Side-chain replacements in a minibinder against a DUF4279 protein

The target is a DUF4279 domain-containing protein from Comamonadaceae.

Target sequence: MHQIQCYSYFSITSQTKTLRTGTDRLSHVAVENGNFDPAAITALLGIQPHRAWRQGDRNPLGKPYRTSNWSACLEKEPVFDAGLQCQRIALQLHDKIHALNTLRQQYAVQFWIAVVPTMYPEASTPALSLGREVIEFCYLTGTQIDVDMYVYEATS

Starting binder sequence: MRRLARGPGNVELFEESPNEYVVIVRVPADATEDEEDDAEDKAIEAVDAFNVANGDPDPGARPIKRLIVERR

Here is the predicted structure of the unmutated complex.
Amino acid sequence: MHQIQCYSYFSITSQTKTLRTGTDRLSHVAVENGNFDPAAITALLGIQPHRAWRQGDRNPLGKPYRTSNWSACLEKEPVFDAGLQCQRIALQLHDKIHALNTLRQQYAVQFWIAVVPTMYPEASTPALSLGREVIEFCYLTGTQIDVDMYVYEATS
Amino acid sequence: MRRLARGPGNVELFEESPNEYVVIVRVPADATEDEEDDAEDKAIEAVDAFNVANGDPDPGARPIKRLIVERR
Repeated sequence: MHQIQCYSYFSITSQTKTLRTGTDRLSHVAVENGNFDPAAITALLGIQPHRAWRQGDRNPLGKPYRTSNWSACLEKEPVFDAGLQCQRIALQLHDKIHALNTLRQQYAVQFWIAVVPTMYPEASTPALSLGREVIEFCYLTGTQIDVDMYVYEATS
Repeated sequence: MRRLARGPGNVELFEESPNEYVVIVRVPADATEDEEDDAEDKAIEAVDAFNVANGDPDPGARPIKRLIVERR
């Protein structure tokens, strides 16, 4: 029997531009100052990422990543309300707000809190209650919240 | 092959054989290369979610070995 699972994390990604790379071909690639070295982010924030890559690294399809990524503060304890995971992320980063704002002035990046619920037809879905602390953190740092929902098939 | 899950962007997870999982993203037959590239990126993100749902301790783990872009 599957439980509802949700995980959430903080992510720094390259800002992108659309670039014409051939006749009728468009690609979303990192802007010039968006190609950051994830090790520089780790050094600046003092936080180890659970996943990171640099633009040009090989992705799982063997193709180069078009953007850089740094993801950390993974929250994956089961919750009825994914807002609790978001709150824990904001609390972990509360003393980093100044560093994050310096970082987004140095690099062309976007910050995210990613929320990834997994849902089953026979189970309740998680709530997502975003409290003032989360909203304030996102406002002060320019962080967007992104929710990617996955639906599993019935187990019958 | 048995479908296990659906995610955003027409991403689907299948069990091809016991403990072998495949992520398929479907794009229209007339999809541009940009649209195909975007679909591939979404499928790569979905691998992490499906790995966690399959009990992987780390979203970056690799029990899902194949990504397929399928034109309709």

All structures and effects on binding described here come from computation, not from measurement.

The first variant, R6→Y/G7→L, is predicted to be strongly unfavorable for binding. In the binder's first strand, R6 makes a backbone hydrogen bond with target V151, and G7 just grazes target M149 and Y150. The variant cannot be placed reliably on the target. A leucine may not fit where the glycine sits, although the two replacements are not tested separately. The starting design remains the parent sequence, the best so far, from which the next variant is made.

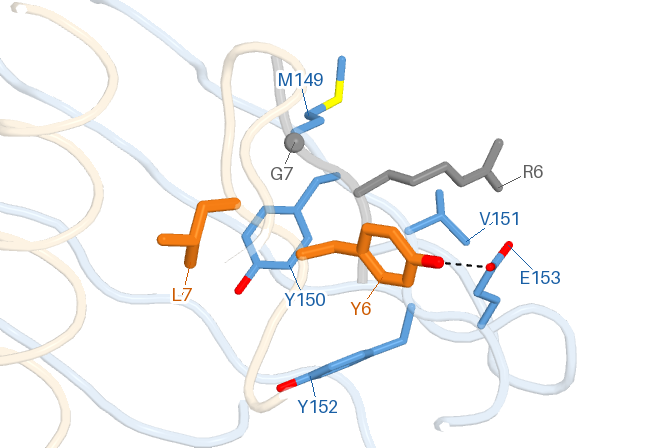
R6→Y/G7→L beside target M149 to E153, with old side chains in gray, new ones in orange and target residues in blue. Dashes in these pictures mark polar contacts in a single prediction; the description keeps to bonds found in a majority of the models.

Here V52→L is examined, and predicted binding is essentially unaffected by it. Either side chain rests against target Y7 from the binder's first helix, while the neighboring A53 loses contact with target Y152. The extra carbon brings no evident benefit, so valine stays.

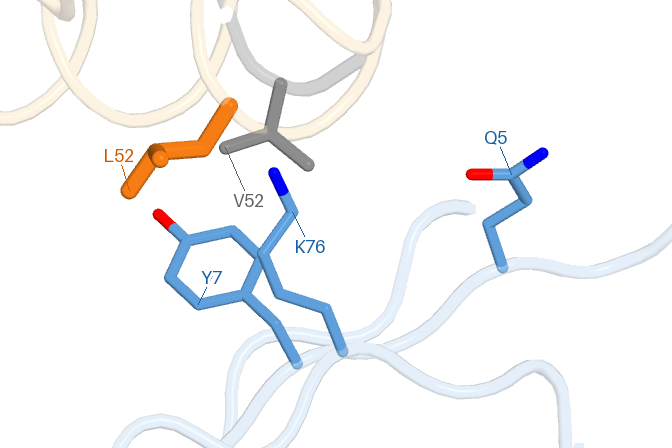
V52→L near target Q5, Y7 and K76.

With R6→L/P8→L, modelled binding deteriorates relative to the parent sequence. Binder position 6 loses its backbone hydrogen bond to target V151, and position 8, in the following loop, exchanges packing against target D148 and Y150 for M149. The helix gains a salt bridge from K42 to target D148 and backbone hydrogen bonds from A49 and F50 to target Y152. These apparently fail to make up for the loosened strand, and the variant is dropped.

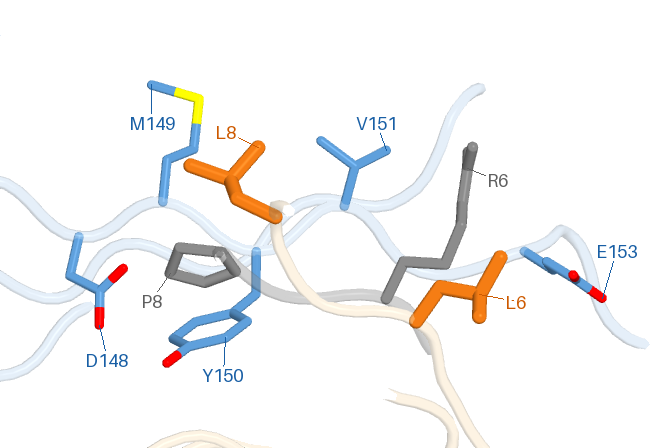
R6→L/P8→L with target D148, M149, Y150 and V151.

Making the replacement P8→A is expected to leave binding about the same. Alanine only brushes target D148 and M149, whereas proline lies against D148 and Y150, and binder D37 also stops packing against target R66. The proline ring therefore seems dispensable, but with nothing gained it is retained.

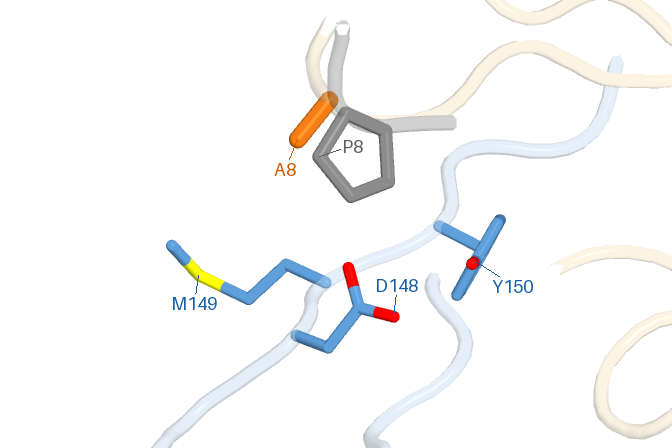
P8→A beside target D148, M149 and Y150.

L4→E/L13→F is evaluated next, and the prediction is strongly unfavorable. In the parent sequence, L4 pairs its backbone with target E153, and L13, in the second strand, leans on target Y152. The variant has no dependable binding position. Repulsion between the new glutamate and target E153 is one possible cause, and crowding by phenylalanine is another. Both leucines stay.

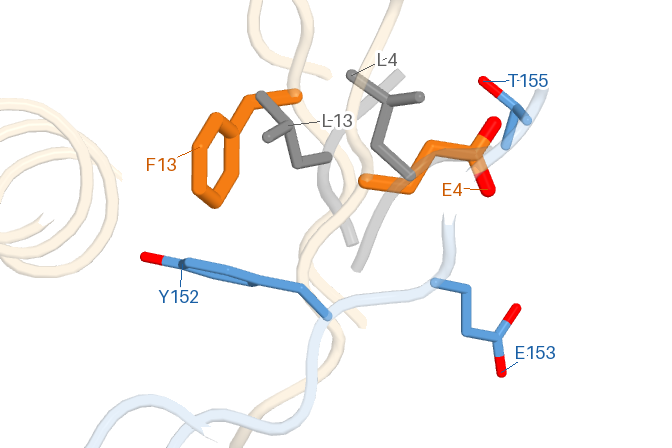
L4→E/L13→F near target Y152, E153 and T155.

When D34→E/A46→I is put into the binder, predicted affinity rises. Both helix positions keep their partners, target L26 and H28 for position 34 and target Y150 for position 46. Elsewhere, binder R3 now packs against target E153, and the backbones of binder A49 and F50 hydrogen-bond to target Y152, although binder E33 loses its salt bridge to target R25. Isoleucine plausibly covers the tyrosine ring better than alanine does, but this pair cannot assign credit. The variant becomes the parent sequence.

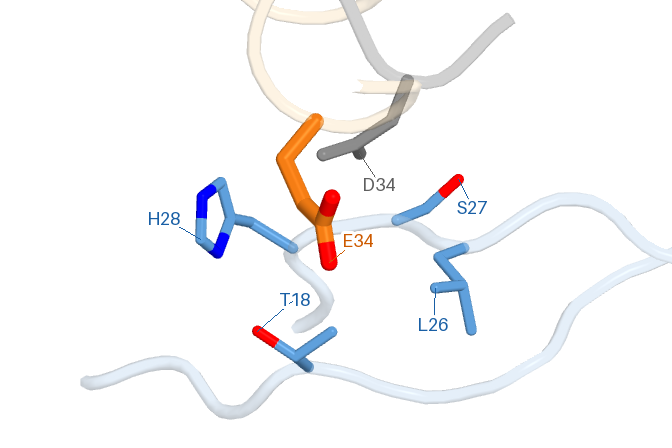
D34→E among target T18, L26, S27 and H28.

The computed effect of R3→L/V52→D is unfavorable for binding. Leucine gives up the salt bridge and packing that R3 makes with target E153. Binder position 52 leaves target Y7, and the aspartate instead lies against target Y65 and hydrogen-bonds to T67 and the backbone of R66. The whole binder sits differently, which suggests that one or both original residues help to orient it. Neither replacement is kept.

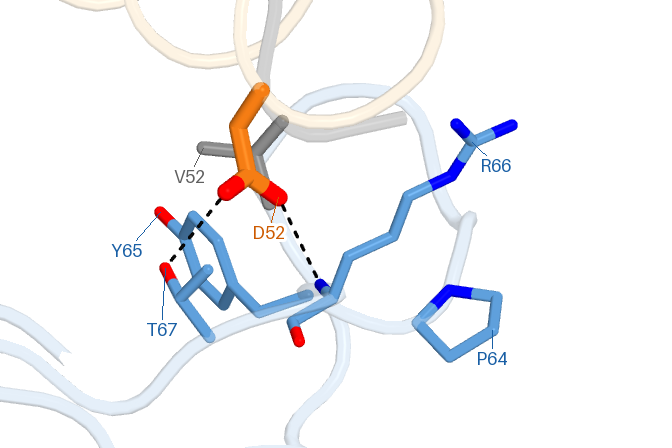
V52→D near target Y65, R66 and T67, with the old binder superimposed on the new pose.

D48→Y is examined next, and modelled binding is enhanced by it. The aspartate, on the helix, both packs against target R51 and forms a salt bridge with it. Tyrosine preserves the packing, and binder E45 takes over the salt bridge, no longer lying close to the like charge of target D148. Binder A49 also gains contact with target Y7, and binder E33 a backbone hydrogen bond to target R25. A likely reading is that the flat ring suits the arginine while freeing it to pair with a previously ill-placed glutamate. Y48 joins the parent sequence.

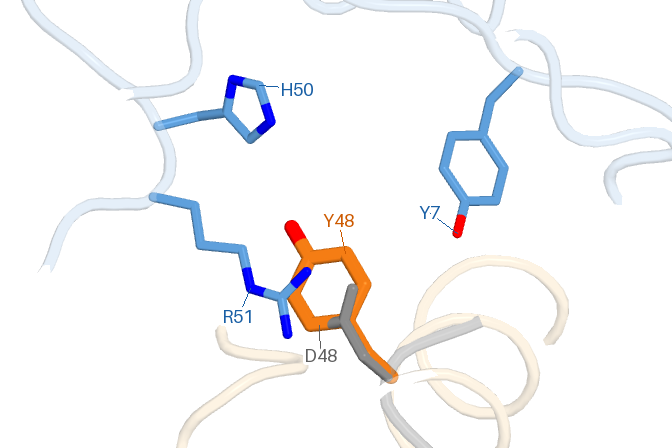
D48→Y beside target Y7, H50 and R51.

With E45→R, predicted binding persists much as in the parent sequence. Reversing the charge trades the salt bridge to target R51 for one to target D146, while binder A49 slips off target Y7. This part of the target offers partners of both signs, which probably explains the tolerance. E45 is retained.

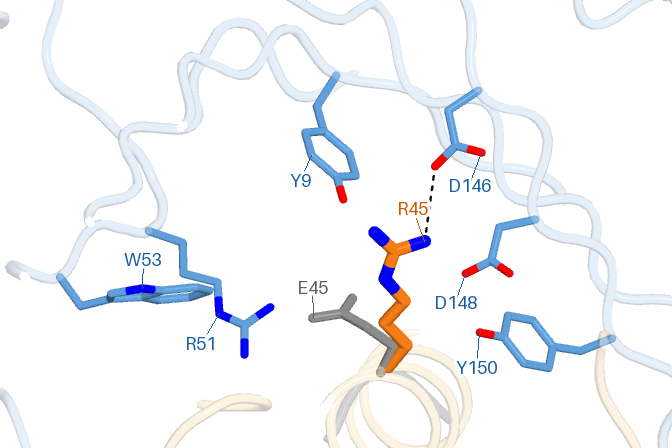
E45→R among target R51, W53, D146 and D148.

Adding T32→D/E34→D to the binder is expected to make little difference to binding. Loop position 32 has no lasting contact with the target in either form. E34 spreads across target T18, L26, S27 and H28, whereas the shorter aspartate keeps only H28, but hydrogen-bonds to it. That bond may offset the lost packing and the hydrogen bonds that binder E33 loses to target R25 and L26. The parent sequence stands.

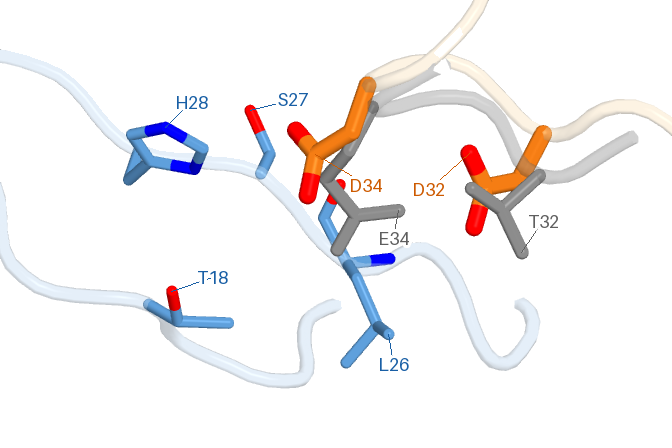
T32→D/E34→D with target T18, L26, S27 and H28.

D37→Y/E45→R is evaluated for its effect on binding, and the prediction is neutral. On the helix, D37 forms a salt bridge with target R25, hydrogen-bonds to target S27 and also contacts target R66. Tyrosine engages only R66, while binder R45 again pairs with target D146. Binder P28 and D30 take up contact with target R25 as binder E33 lets go, which may compensate. The variant is not carried forward.

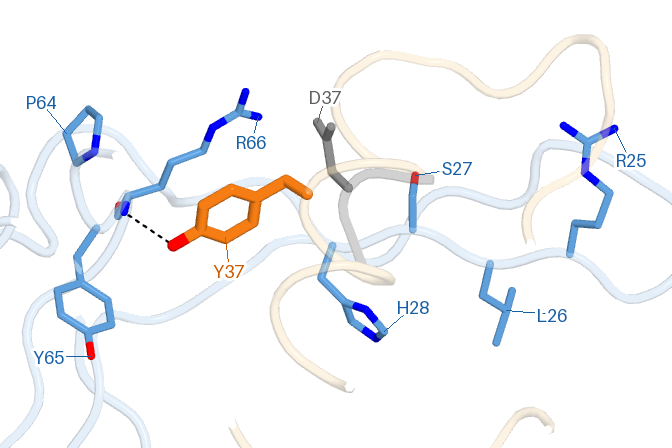
D37→Y near target R25, S27, Y65 and R66.

When T32→D alone is put into the binder, predicted affinity holds. Neither side chain steadily touches the target, so the added charge presumably faces solvent. Binder E34 gains a hydrogen bond to target H28, and binder I44 reaches target L61, without evident benefit. Threonine stays.

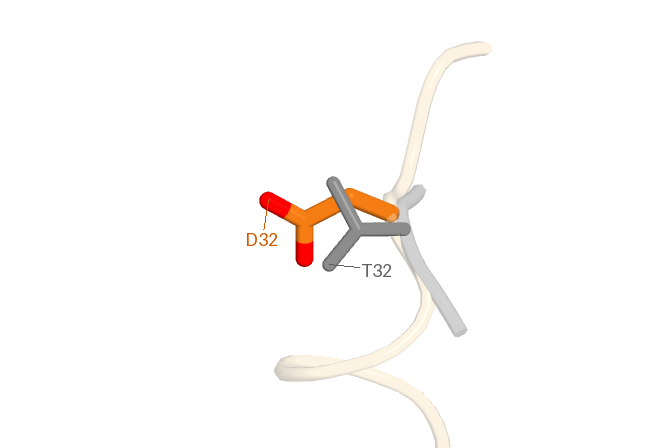
T32→D, with no target residue near enough to be drawn.

The computed effect of E34→D on its own is neutral for binding. Aspartate again exchanges broad packing for a contact and hydrogen bond with target H28 alone. Since this undoes half of D34→E/A46→I at no clear cost, the isoleucine probably supplies most of that earlier gain. E34 remains in the parent sequence.

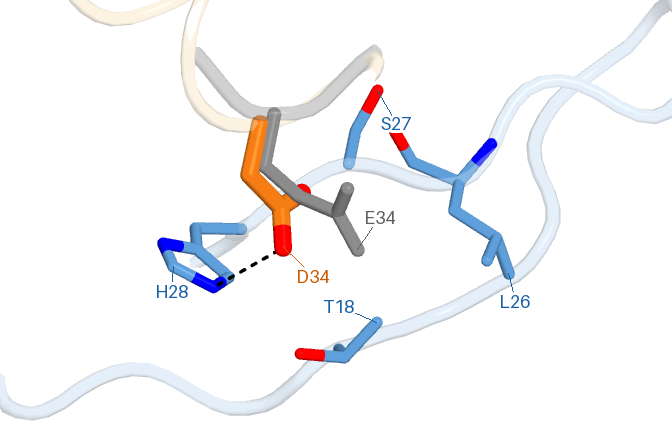
E34→D beside target T18, L26, S27 and H28.

Here D37→E/L67→M is examined, and modelled binding is diminished by it. The longer acid keeps its hydrogen bond to target S27 but moves its salt bridge from target R25 to R66. Binder E33 and E36 also lose their bonds to R25. In the fourth strand, methionine meets target L61 as leucine does, although binder E40 leaves that residue. Weakened engagement of R25 is a plausible cause, but the methionine may contribute. Both replacements are discarded.

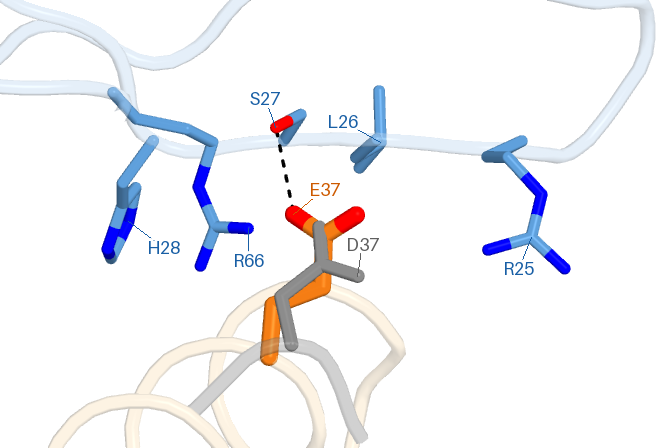
D37→E near target R25, S27 and R66.

With E45→D/L67→I, predicted binding deteriorates relative to the parent sequence. Aspartate loses the salt bridge to target R51 and only skims target Y150. Isoleucine preserves the contact with target L61, while binder E40 loses its salt bridge to target R66. Glutamate and arginine both find charged partners from position 45, so aspartate may simply be too short, although an effect of the isoleucine cannot be excluded. E45 and L67 stay.

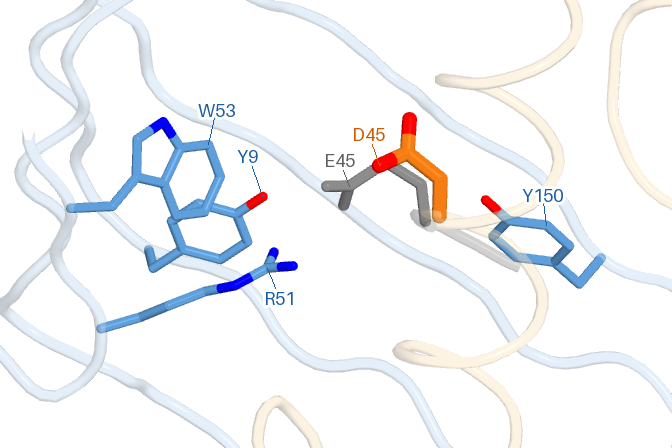
E45→D among target Y9, R51, W53 and Y150.

Adding I46→L/Y48→D to the binder is expected to make binding much weaker. Leucine still lies against target Y150, and the restored aspartate packs against target R51 and forms a salt bridge with it. Farther along the helix, binder E33 and E36 lose their bonds to target R25, and binder E40 its salt bridge to target R66. Undoing the favorable tyrosine probably accounts for part of the decline. Its size hints that leucine also substitutes poorly for isoleucine, though the local contacts do not show why. The variant is dropped.

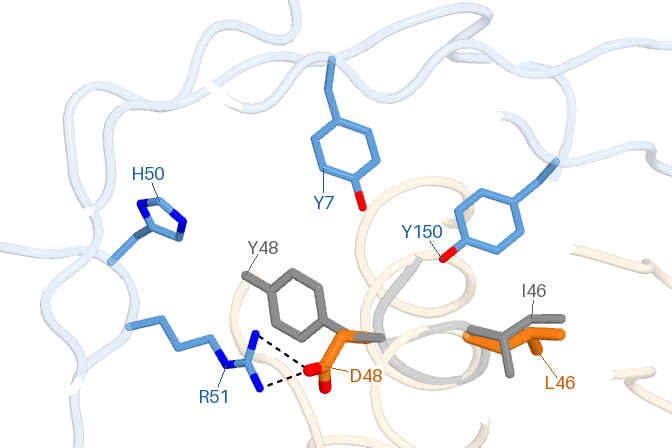
I46→L/Y48→D with target Y7, H50, R51 and Y150.

E34→R is evaluated for its effect on binding, and the prediction is neutral. Arginine gives up packing against target T18, L26 and S27, but stays against H28 and hydrogen-bonds to it. Acidic and basic side chains thus fare alike, suggesting that charge matters little at binder position 34. The parent sequence is unchanged.

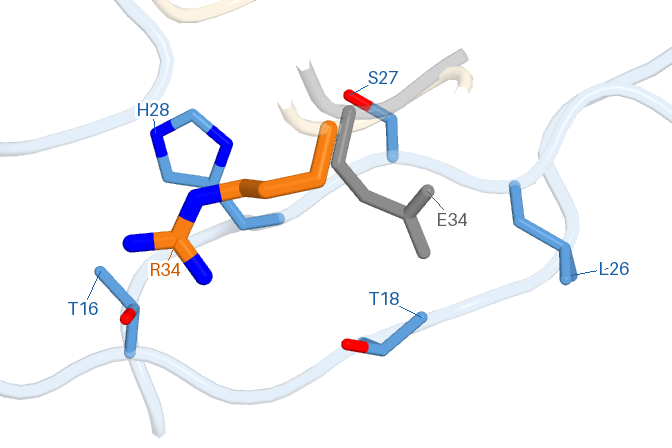
E34→R near target T18, L26, S27 and H28.

When E34→D/Y48→A is put into the binder, predicted affinity falls. Aspartate here makes only glancing contact with the target patch around H28, and alanine scarcely reaches target R51 or Y7. Binder E33 and E36 again lose their bonds to target R25. Because E34→D alone is neutral, the likelier cause is removal of the tyrosine ring that lies against R51. Neither replacement is kept.

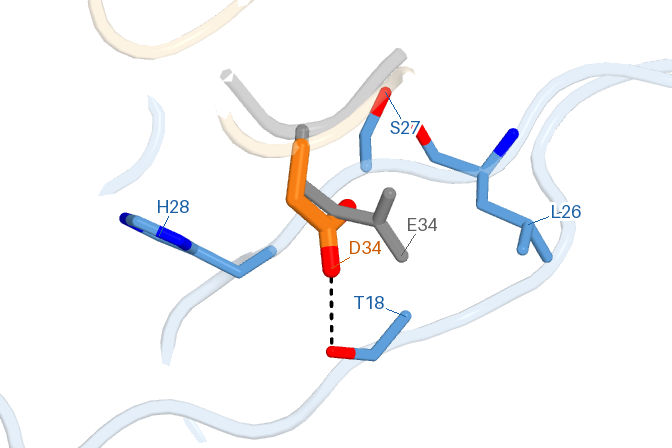
E34→D among target T18, L26, S27 and H28.

The modelled effect of R3→N/F50→W is strongly unfavorable for binding. Asparagine, shorter than arginine and uncharged, loses the salt bridge and nearly all contact with target E153. On the helix, tryptophan keeps the packing and backbone hydrogen bond that phenylalanine makes with target Y152, while binder E33 loses its backbone bond to target R25. The contacts point toward the missing arginine, although the bulk of tryptophan could also matter. The parent sequence stands.

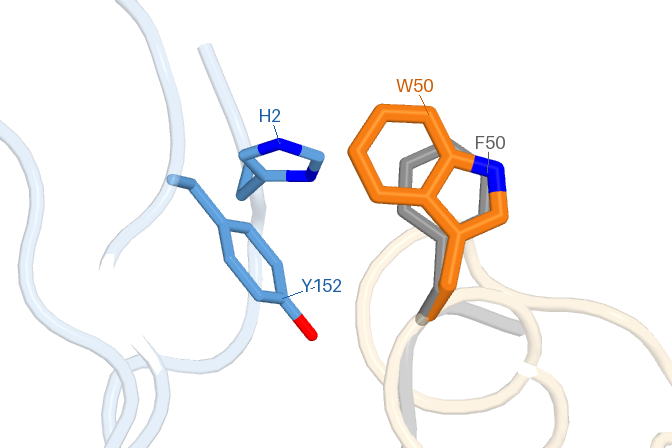
F50→W beside target H2 and Y152.

The best design overall carries D34→E/A46→I/D48→Y. It is predicted to bind far better than the starting design, and its interface is modelled with confidence.

Final binder sequence: MRRLARGPGNVELFEESPNEYVVIVRVPADATEEEEDDAEDKAIEIVYAFNVANGDPDPGARPIKRLIVERR

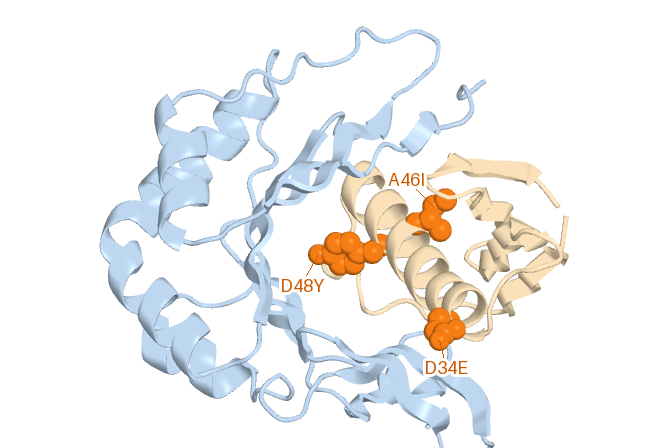
The whole final complex, with the target in pale blue, the binder in pale orange and the side chains of D34→E/A46→I/D48→Y as orange spheres.

The predictions favor a binder that holds this target with both a strand and a helix. In the strand, the backbones of binder L4 and R6 pair with target E153 and V151, and the long, positive side chain of R3 adds a salt bridge to E153. Every variant that alters this strand fares worse, although each carries two replacements, so no single residue is proved essential.

On the helix, the predictions favor nonpolar and aromatic packing: isoleucine at position 46 against target Y150, tyrosine at 48 against target R51, and A49, F50, V52 and A53 over target Y7, Y150 and Y152. Binder I44, I64 and L67 cover the target loop from N59 to L61. Acidic residues at binder positions 36, 37, 40 and 41 complement target R25, K63 and R66, and position 45 appears to suit a long charged side chain of either sign. Positions 32 and 34 tolerate the replacements tried. The changes to avoid are those that disturb the first strand, remove the ring at 48 or loosen the hold on target R25, and, on less certain evidence, leucine at 46 and aspartate at 45 or 52.